The target is an antibiotic biosynthesis monooxygenase from Novosphingobium, or possibly one domain of it: MILVIGTFRIPPENLALALPLAERVVHATRAEDGCIAYSYAQDLLDPGLIHVSEKWRDRAALDAHFKTAHMQAWITERASLALHDRAIRVFESDEGVAV

The starting binder is a nanobody (VHH): QVQLVESGGGVVQPGRSLRLSCAASGSVSRLLGMGWYRQAPGKQRELVASIIAKDGKTNYADSVKGRFTISRDNSKNTMYLQMNSLKPEDTAVYYCYAVYLERTRGGLWDGYEYWGQGTQVTVSS

This is the structural model for those sequences.
Amino acid sequence: MILVIGTFRIPPENLALALPLAERVVHATRAEDGCIAYSYAQDLLDPGLIHVSEKWRDRAALDAHFKTAHMQAWITERASLALHDRAIRVFESDEGVAV
Amino acid sequence: QVQLVESGGGVVQPGRSLRLSCAASGSVSRLLGMGWYRQAPGKQRELVASIIAKDGKTNYADSVKGRFTISRDNSKNTMYLQMNSLKPEDTAVYYCYAVYLERTRGGLWDGYEYWGQGTQVTVSS
């Protein structure tokens, strides 16, 4: 199982334009084969800071994700709206233990 | 290393047209999208137009819809901005950008952004 965890920043002036596009890519990604979980969330104390949490079945599923039309469109849209300071890490993990 | 070269800027009267070009040196097969930003004196940079390489979907700022057209020559990594009915408010430095799909040091795919140095457009009587 692959975990993808990190953050990126949306300029405040671009939030209204960026959030609907981010919602669209989240919806499309959740329908992909091998996508277990996919979420973008605004930070409670910093509305321009977006937290990324993803779970993928395996590395092949994650690689296929980057070749989808919706992800390639999102990557271009991120540049158009000056999304920045992406700090993303990928981890190999088990499912963990429920608390 | 991807390089972007803008051309076509200049000084024109209101109501006239200009065509901007942007040539990108990267591989056509890895290009995800291209677009134009502009920065007017005393203002922040703003999106003008963008085009997605795979399906040709375009996006425009409201201030230029119906007047500006972005297009792309698939064979040459070249993008154009046709700027019709120019207004003094369109006076700015216009920057092209391109996003390429690249393999990171961690072995993942991601988008890498490249920017031109800008070309001046001045609309004045």

The site is largely helical, running through target Phe66, Gln72, Ala73, Ile75, Thr76, Ala79 and Ser80. The nanobody meets it with all three of its binding loops, or CDRs, and with framework residues Tyr37 and Leu47. In CDR3, Asp110 forms salt bridges with target Arg78 and Arg86.

Numbering is sequential along each chain and follows no antibody scheme. Every mutation is in the binder, and each variant is built on and compared with the current lead, the best design so far. All structures and binding outcomes here are computational estimates, and none has been measured.

Q: Is Leu32 to Ile predicted to be harmful or helpful to the complex?

A: Helpful, and this variant becomes the current lead. In CDR1, Leu32 rests against target Gln72 and Ile75 and makes a backbone hydrogen bond to Thr76, whereas Ile keeps just the Gln72 contact. Elsewhere, binder Tyr37 moves its hydrogen bond from the backbone of target Ser80 to that of Thr76, Ser50 bonds to target Glu77, and Ile52 reaches target Thr76. The benefit probably comes from this reseating.

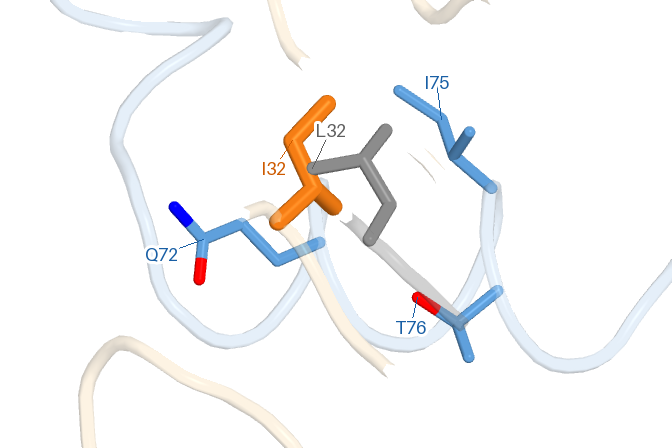
Leu32 to Ile, with the old side chain in gray, the new one in orange, and target Gln72, Ile75 and Thr76 in blue. These views use one predicted model apiece and draw its polar contacts as dashes; the discussion ignores those that don't recur across predictions.

Q: For predicted binding, is Asn59 to Val with Gly111 to Met an upgrade or a downgrade?

A: A large downgrade. In the current lead, Asn59 of CDR2 lies against target Glu77, and Gly111 of CDR3 grazes target Ile75. The variant cannot be placed reliably on the target. Methionine may crowd a space that suits glycine, or valine may be a poor neighbor for an acid, but the two effects cannot be separated.

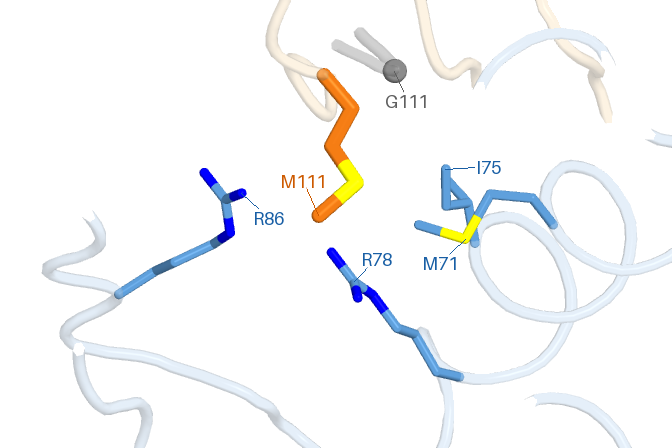
Gly111 to Met, with target Met71, Ile75, Arg78 and Arg86.

Q: Is the Val99 to Trp variant expected to bind the target worse?

A: Yes, far worse. Val99 in CDR3 makes a hydrophobic contact with target Ile75, and with tryptophan no dependable complex emerges. The indole ring is presumably too bulky for the space beside the helix.

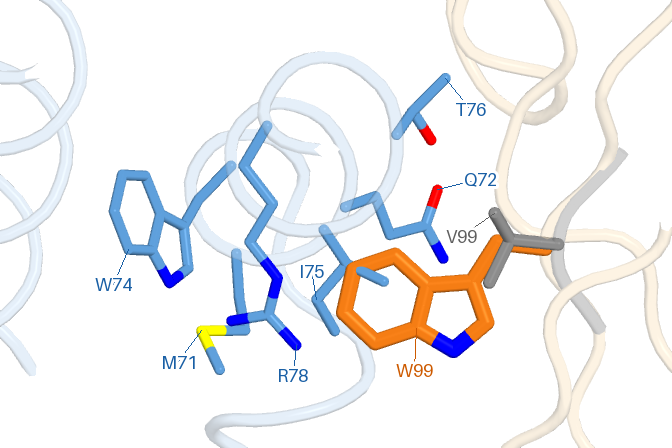
Val99 to Trp, overlaid on the earlier design's pose, with target Gln72, Trp74, Ile75 and Thr76.

Q: Does the Tyr97 to Asn variant lose predicted affinity?

A: Yes, a great deal. Tyr97, at the base of CDR3, covers target Thr76 and Ala79 and hydrogen bonds to the backbone of Ile75. Asparagine makes no lasting contact, and the bonds from binder Tyr37 to target Thr76 and from binder Ser50 to target Glu77 also disappear. A small amide seems unable to span the gap that the ring fills.

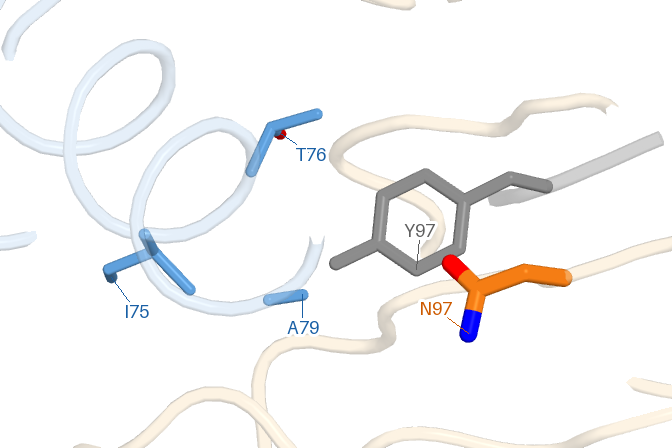
Tyr97 to Asn, with target Ile75, Thr76 and Ala79.

Q: Can you tell whether Asn59 to Trp with Leu108 to Thr affects binding?

A: It seems to: predicted binding weakens. Trp59 gives up the contact with target Glu77, while Thr108 in CDR3 still touches target Val90 but no longer target Arg59. Binder Ser50 also loses its hydrogen bond to target Glu77. Each mutation removes a contact, so either could be responsible.

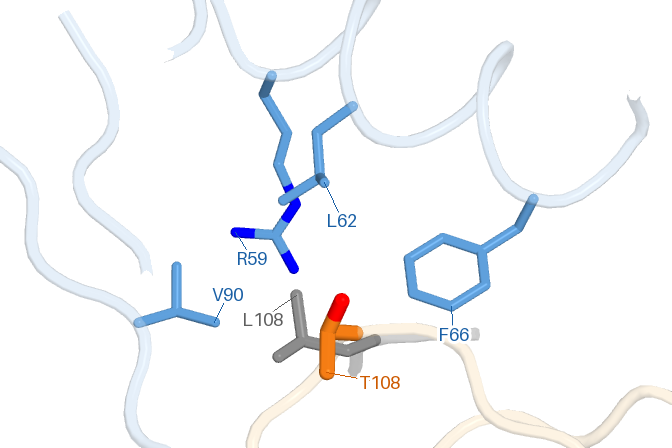
Leu108 to Thr, with target Arg59, Leu62, Phe66 and Val90.

Q: Consider Ile52 to Phe. Does it raise, lower or preserve modelled binding?

A: It lowers it sharply. Ile52 in CDR2 nestles among target Gln72, Ala73 and Thr76, on one face of the helix. The variant finds no convincing position on the target, which suggests that a broad, rigid ring does not fit here.

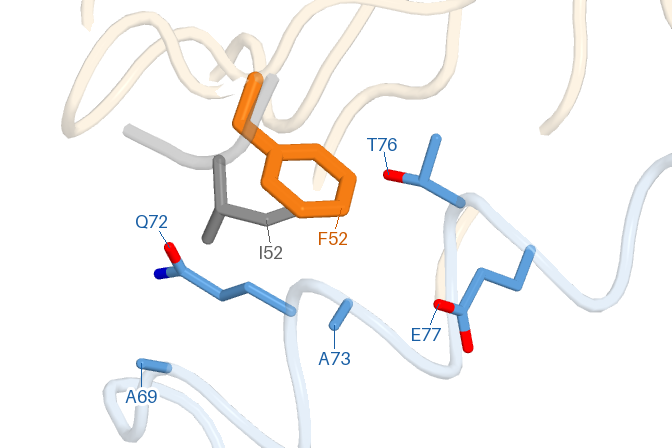
Ile52 to Phe, with target Ala69, Gln72, Ala73, Thr76 and Glu77.

Q: Is Ser50 to Arg harmful or helpful to the computed complex?

A: Harmful. Ser50 in CDR2 hydrogen bonds to target Glu77. Arginine might seem a natural partner for that acid, yet it lies against target Thr76 and Glu77 without forming a salt bridge. Binder Tyr37 loses its bond to target Thr76, and binder Trp115 leaves target Ala79, so the long side chain may be pushing its neighbors away from the helix.

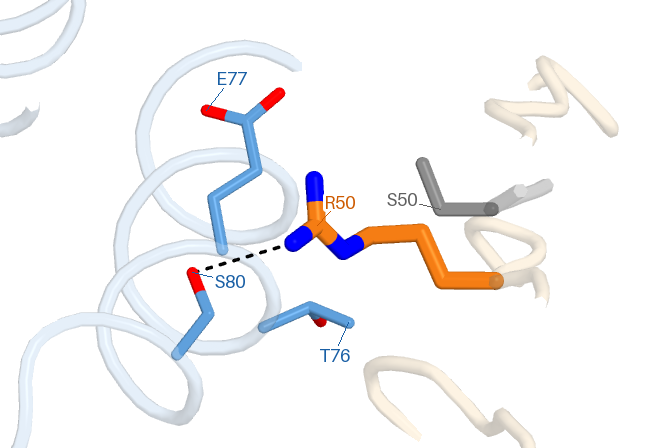
Ser50 to Arg, with target Thr76, Glu77 and Ser80.

Q: Is Gly33 to Asn with Trp109 to Tyr an upgrade or a downgrade for expected binding?

A: A steep downgrade. Gly33 in CDR1 just brushes target Thr76, and Trp109 in CDR3 leans on target Asp63 and Phe66. With both mutated, no reliable binding arrangement is found. Added bulk at 33 and a smaller ring at 109 are both plausible causes.

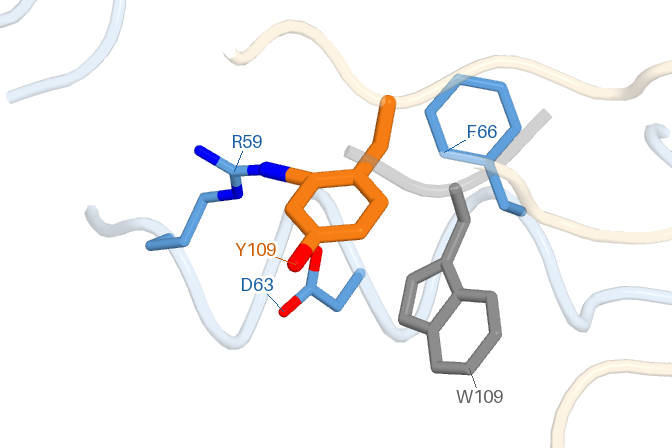
Trp109 to Tyr, with target Arg59, Asp63 and Phe66.

Q: Is the Ile52 to Pro variant predicted to bind worse?

A: Yes, much worse. The fit of Ile52 against target Gln72, Ala73 and Thr76 gives way to a complex too uncertain to read. Proline has less reach, restricts the backbone and lacks an amide hydrogen, so it may distort CDR2 as well as shrink the contact.

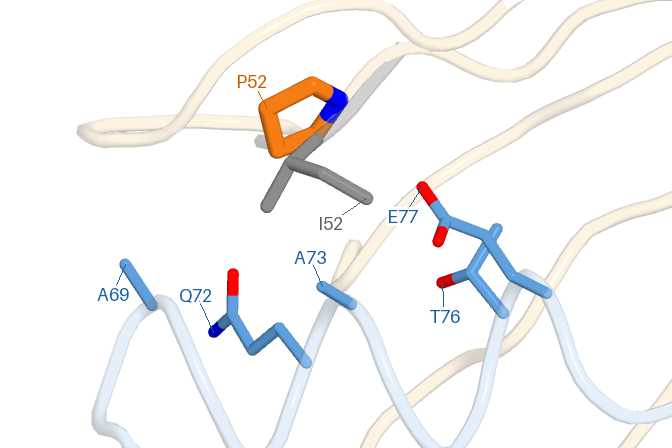
Ile52 to Pro, overlaid on the earlier design's pose, with target Gln72, Ala73 and Thr76.

Q: Does the variant with Ser50 to Gly and Gly106 to Phe lose computed affinity?

A: Yes, and the loss is large. In the current lead, Ser50 bonds to target Glu77, and Gly106 in CDR3 only skims target Arg59. The variant has no trustworthy placement. Glycine lacks the serine hydroxyl, which offers one explanation, although neither mutation is tested alone.

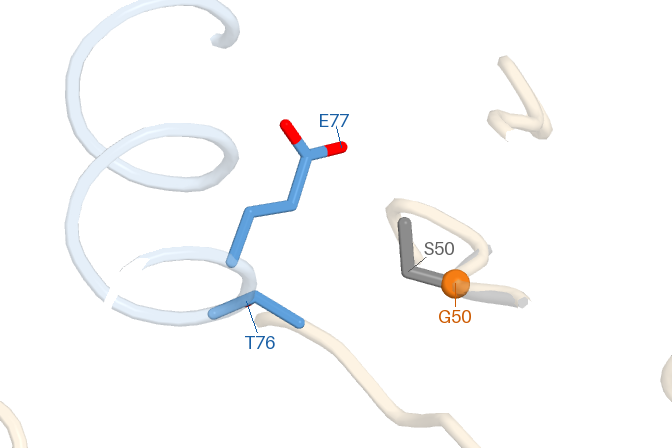
Ser50 to Gly, overlaid on the earlier design's pose, with target Thr76 and Glu77.

Q: Can you tell whether Ser50 to Asp affects how the nanobody binds?

A: It seems to: modelled binding weakens. Asp50 hydrogen bonds to target Ser80 instead of Glu77, and binder Tyr37 loses its hold on target Thr76 and Ala79. Repulsion between the new carboxylate and target Glu77 is a likely reason for the shift.

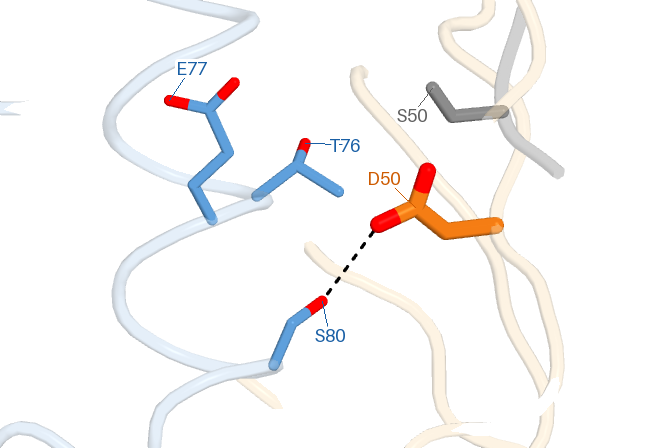
Ser50 to Asp, with target Thr76, Glu77 and Ser80.

Q: Consider Gly106 to Tyr. Does it raise, lower or preserve predicted binding?

A: It roughly preserves it, and the mutation is not kept. Glycine hardly reaches target Arg59, and tyrosine finds no steady partner. Since a ring is tolerated here, the earlier loss with Phe106 may owe more to the accompanying removal of binder Ser50.

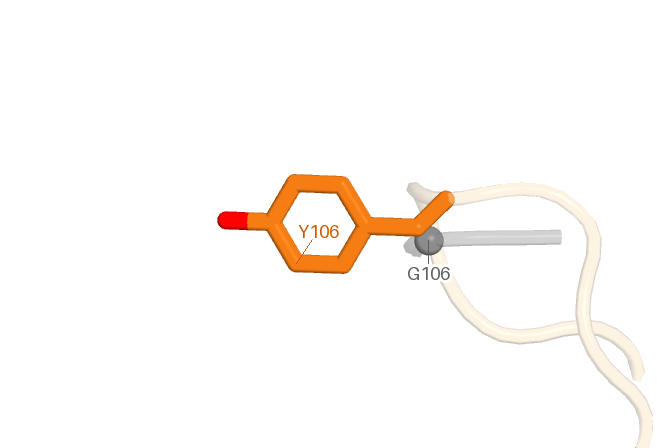
Gly106 to Tyr, with no target residue near enough to draw.

Q: Is Leu101 to Tyr harmful or helpful to the modelled complex?

A: Helpful, so Tyr101 joins Ile32 in the current lead. Leu101 in CDR3 simply touches target Phe66, whereas tyrosine hydrogen bonds to the backbone of that residue and to target Gln72. Its longer reach and hydroxyl appear to engage polar groups that leucine cannot use. In the framework, Tyr37 gains a bond to the backbone of target Glu77, and Gln44 gains one to target Asn14.

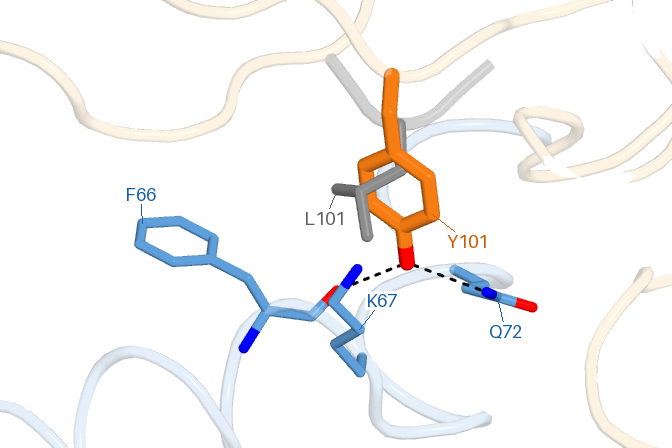
Leu101 to Tyr, with target Phe66, Lys67 and Gln72.

Q: For predicted binding, is the Glu113 to Thr variant an upgrade or a downgrade?

A: A large downgrade. Either side chain at this CDR3 position only grazes target Ala79, so the local contacts do not explain the result. Binder Tyr37 does lose its hydrogen bonds to the backbone of target Thr76, Glu77 and Ala79, which points to an indirect effect.

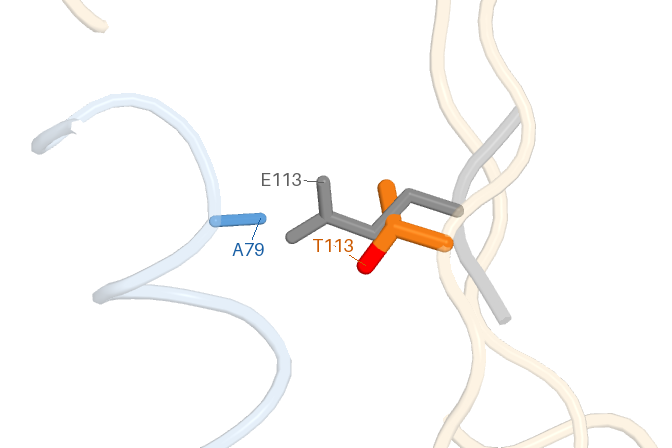
Glu113 to Thr, with target Ala79.

Q: Is the Tyr97 to Arg variant expected to bind worse?

A: Yes, far worse. Tyr97 sits against target Thr76 and Ala79, and the arginine variant settles into no reliable orientation. A flexible, charged chain is probably a poor substitute for a ring on these small, uncharged residues.

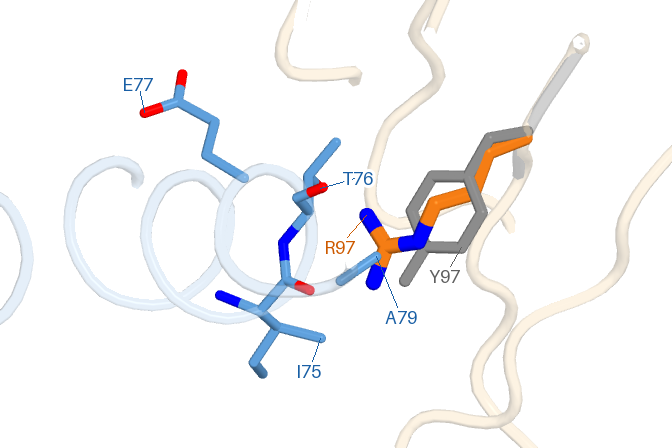
Tyr97 to Arg, overlaid on the earlier design's pose, with target Ile75, Thr76, Glu77 and Ala79.

Q: Does the Gly107 to Tyr variant lose predicted affinity?

A: No, it is about the same, and the current lead stays. Gly107 in CDR3 has only a glancing contact with target Arg59, and tyrosine makes no persistent one. Like position 106, this spot seems to have room for a ring but nothing for it to grip.

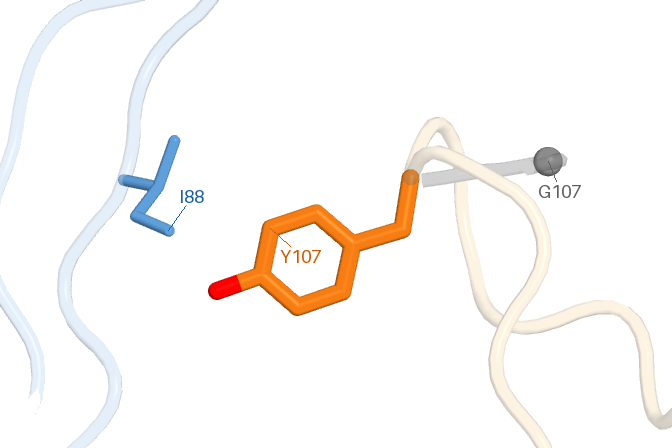
Gly107 to Tyr, with the old binder overlaid on the new pose and target Ile88 shown.

Q: Can you tell whether Ile52 to Val affects binding?

A: It seems to: computed binding weakens. Valine, one carbon smaller, keeps the contacts with target Gln72 and Ala73 but misses Thr76. Binder Tyr37 trades its bonds to the backbone of target Thr76, Glu77 and Ala79 for one at Ser80. The extra reach of isoleucine may help hold the helix in place.

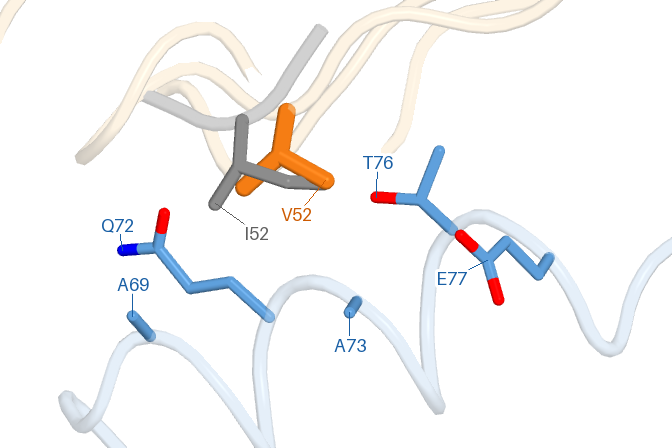
Ile52 to Val, with target Ala69, Gln72, Ala73, Thr76 and Glu77.

Q: Consider Tyr97 to His with Arg105 to Pro. Does the pair raise, lower or preserve predicted binding?

A: It raises it, and both mutations enter the current lead. His97 covers target Thr76 and Ala79 as tyrosine does, while position 105 in CDR3 has no stable target contact before or after. Binder Tyr101 gains a contact with target Lys67. The smaller ring may fit better, or proline may stiffen the loop, but neither can take the credit alone.

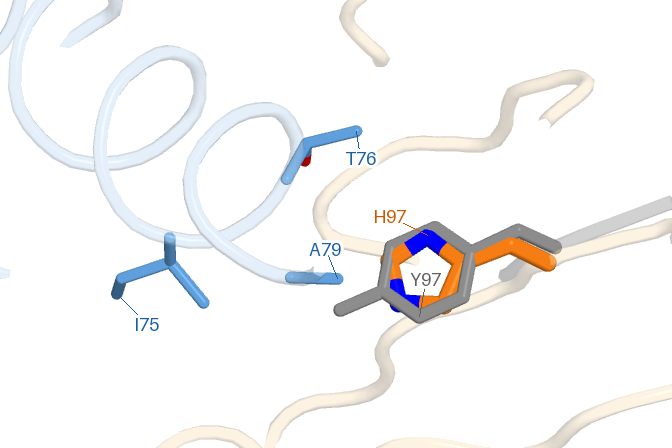
Tyr97 to His, with target Ile75, Thr76 and Ala79.

Q: Is Val99 to Ile predicted to be harmful or helpful to the complex?

A: Very harmful. Isoleucine touches target Ile75 just as valine does, but binder Tyr37 loses its bonds to the backbone of target Thr76, Glu77 and Ala79. Taken with the tryptophan variant, this suggests that even one added carbon is too much here.

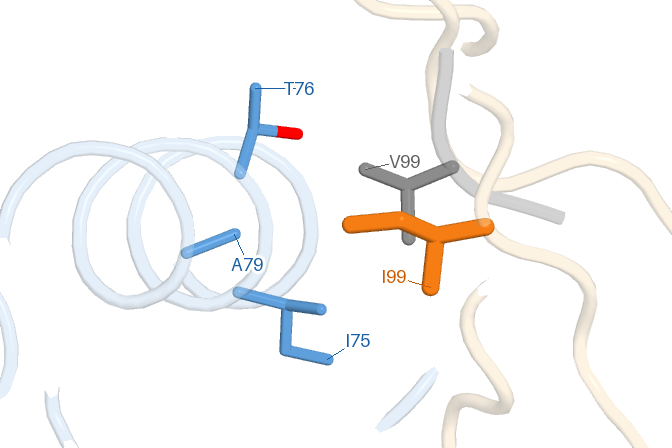
Val99 to Ile, with target Ile75, Thr76 and Ala79.

The best design overall carries Leu32 to Ile, Tyr97 to His, Leu101 to Tyr and Arg105 to Pro. It is predicted to bind far better than the starting nanobody, and its interface is modelled with confidence.

Its sequence is: QVQLVESGGGVVQPGRSLRLSCAASGSVSRLIGMGWYRQAPGKQRELVASIIAKDGKTNYADSVKGRFTISRDNSKNTMYLQMNSLKPEDTAVYYCHAVYYERTPGGLWDGYEYWGQGTQVTVSS

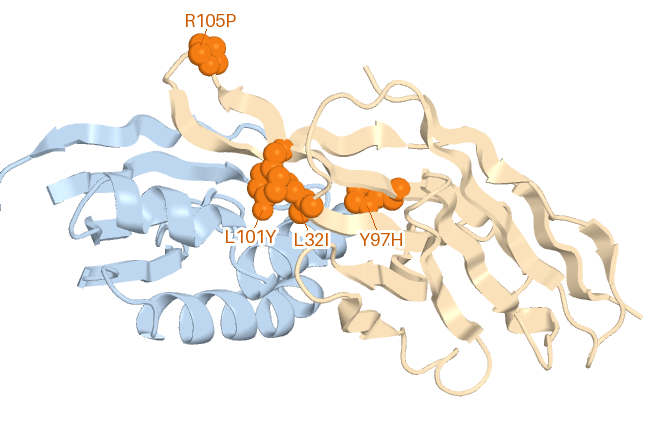
The whole final complex, with the target in pale blue, the binder in pale orange, and side chains that differ from the start as orange spheres.

Against this target, the predictions favor a closely sized fit along the helical stretch from Gln72 to Ser80. On the binder, that means Ile32 against target Gln72 and Ile75, Ile52 across target Gln72, Ala73 and Thr76, and a compact Val99 on target Ile75. Position 97 appears to need a ring over target Thr76 and Ala79, with histidine doing best in the company of binder Pro105.

They also favor uncharged hydrogen bonding side chains: a small Ser50 for target Glu77, and Tyr101 for target Gln72 and the Phe66 backbone. Binder Tyr37 is never mutated, but its bonds to the helix backbone vanish in many variants predicted to be weaker, so they look worth protecting. Binder Leu108, Trp109 and Asp110 extend the interface to target Val90, Phe66 and Arg86 respectively, although none is tested alone.

The predictions argue against extra bulk at binder position 99, a larger, smaller or backbone-restricting residue at 52, either charge at 50, asparagine or arginine at 97, and threonine at 113. Tyrosine at 106 or 107 is tolerated but brings no expected gain.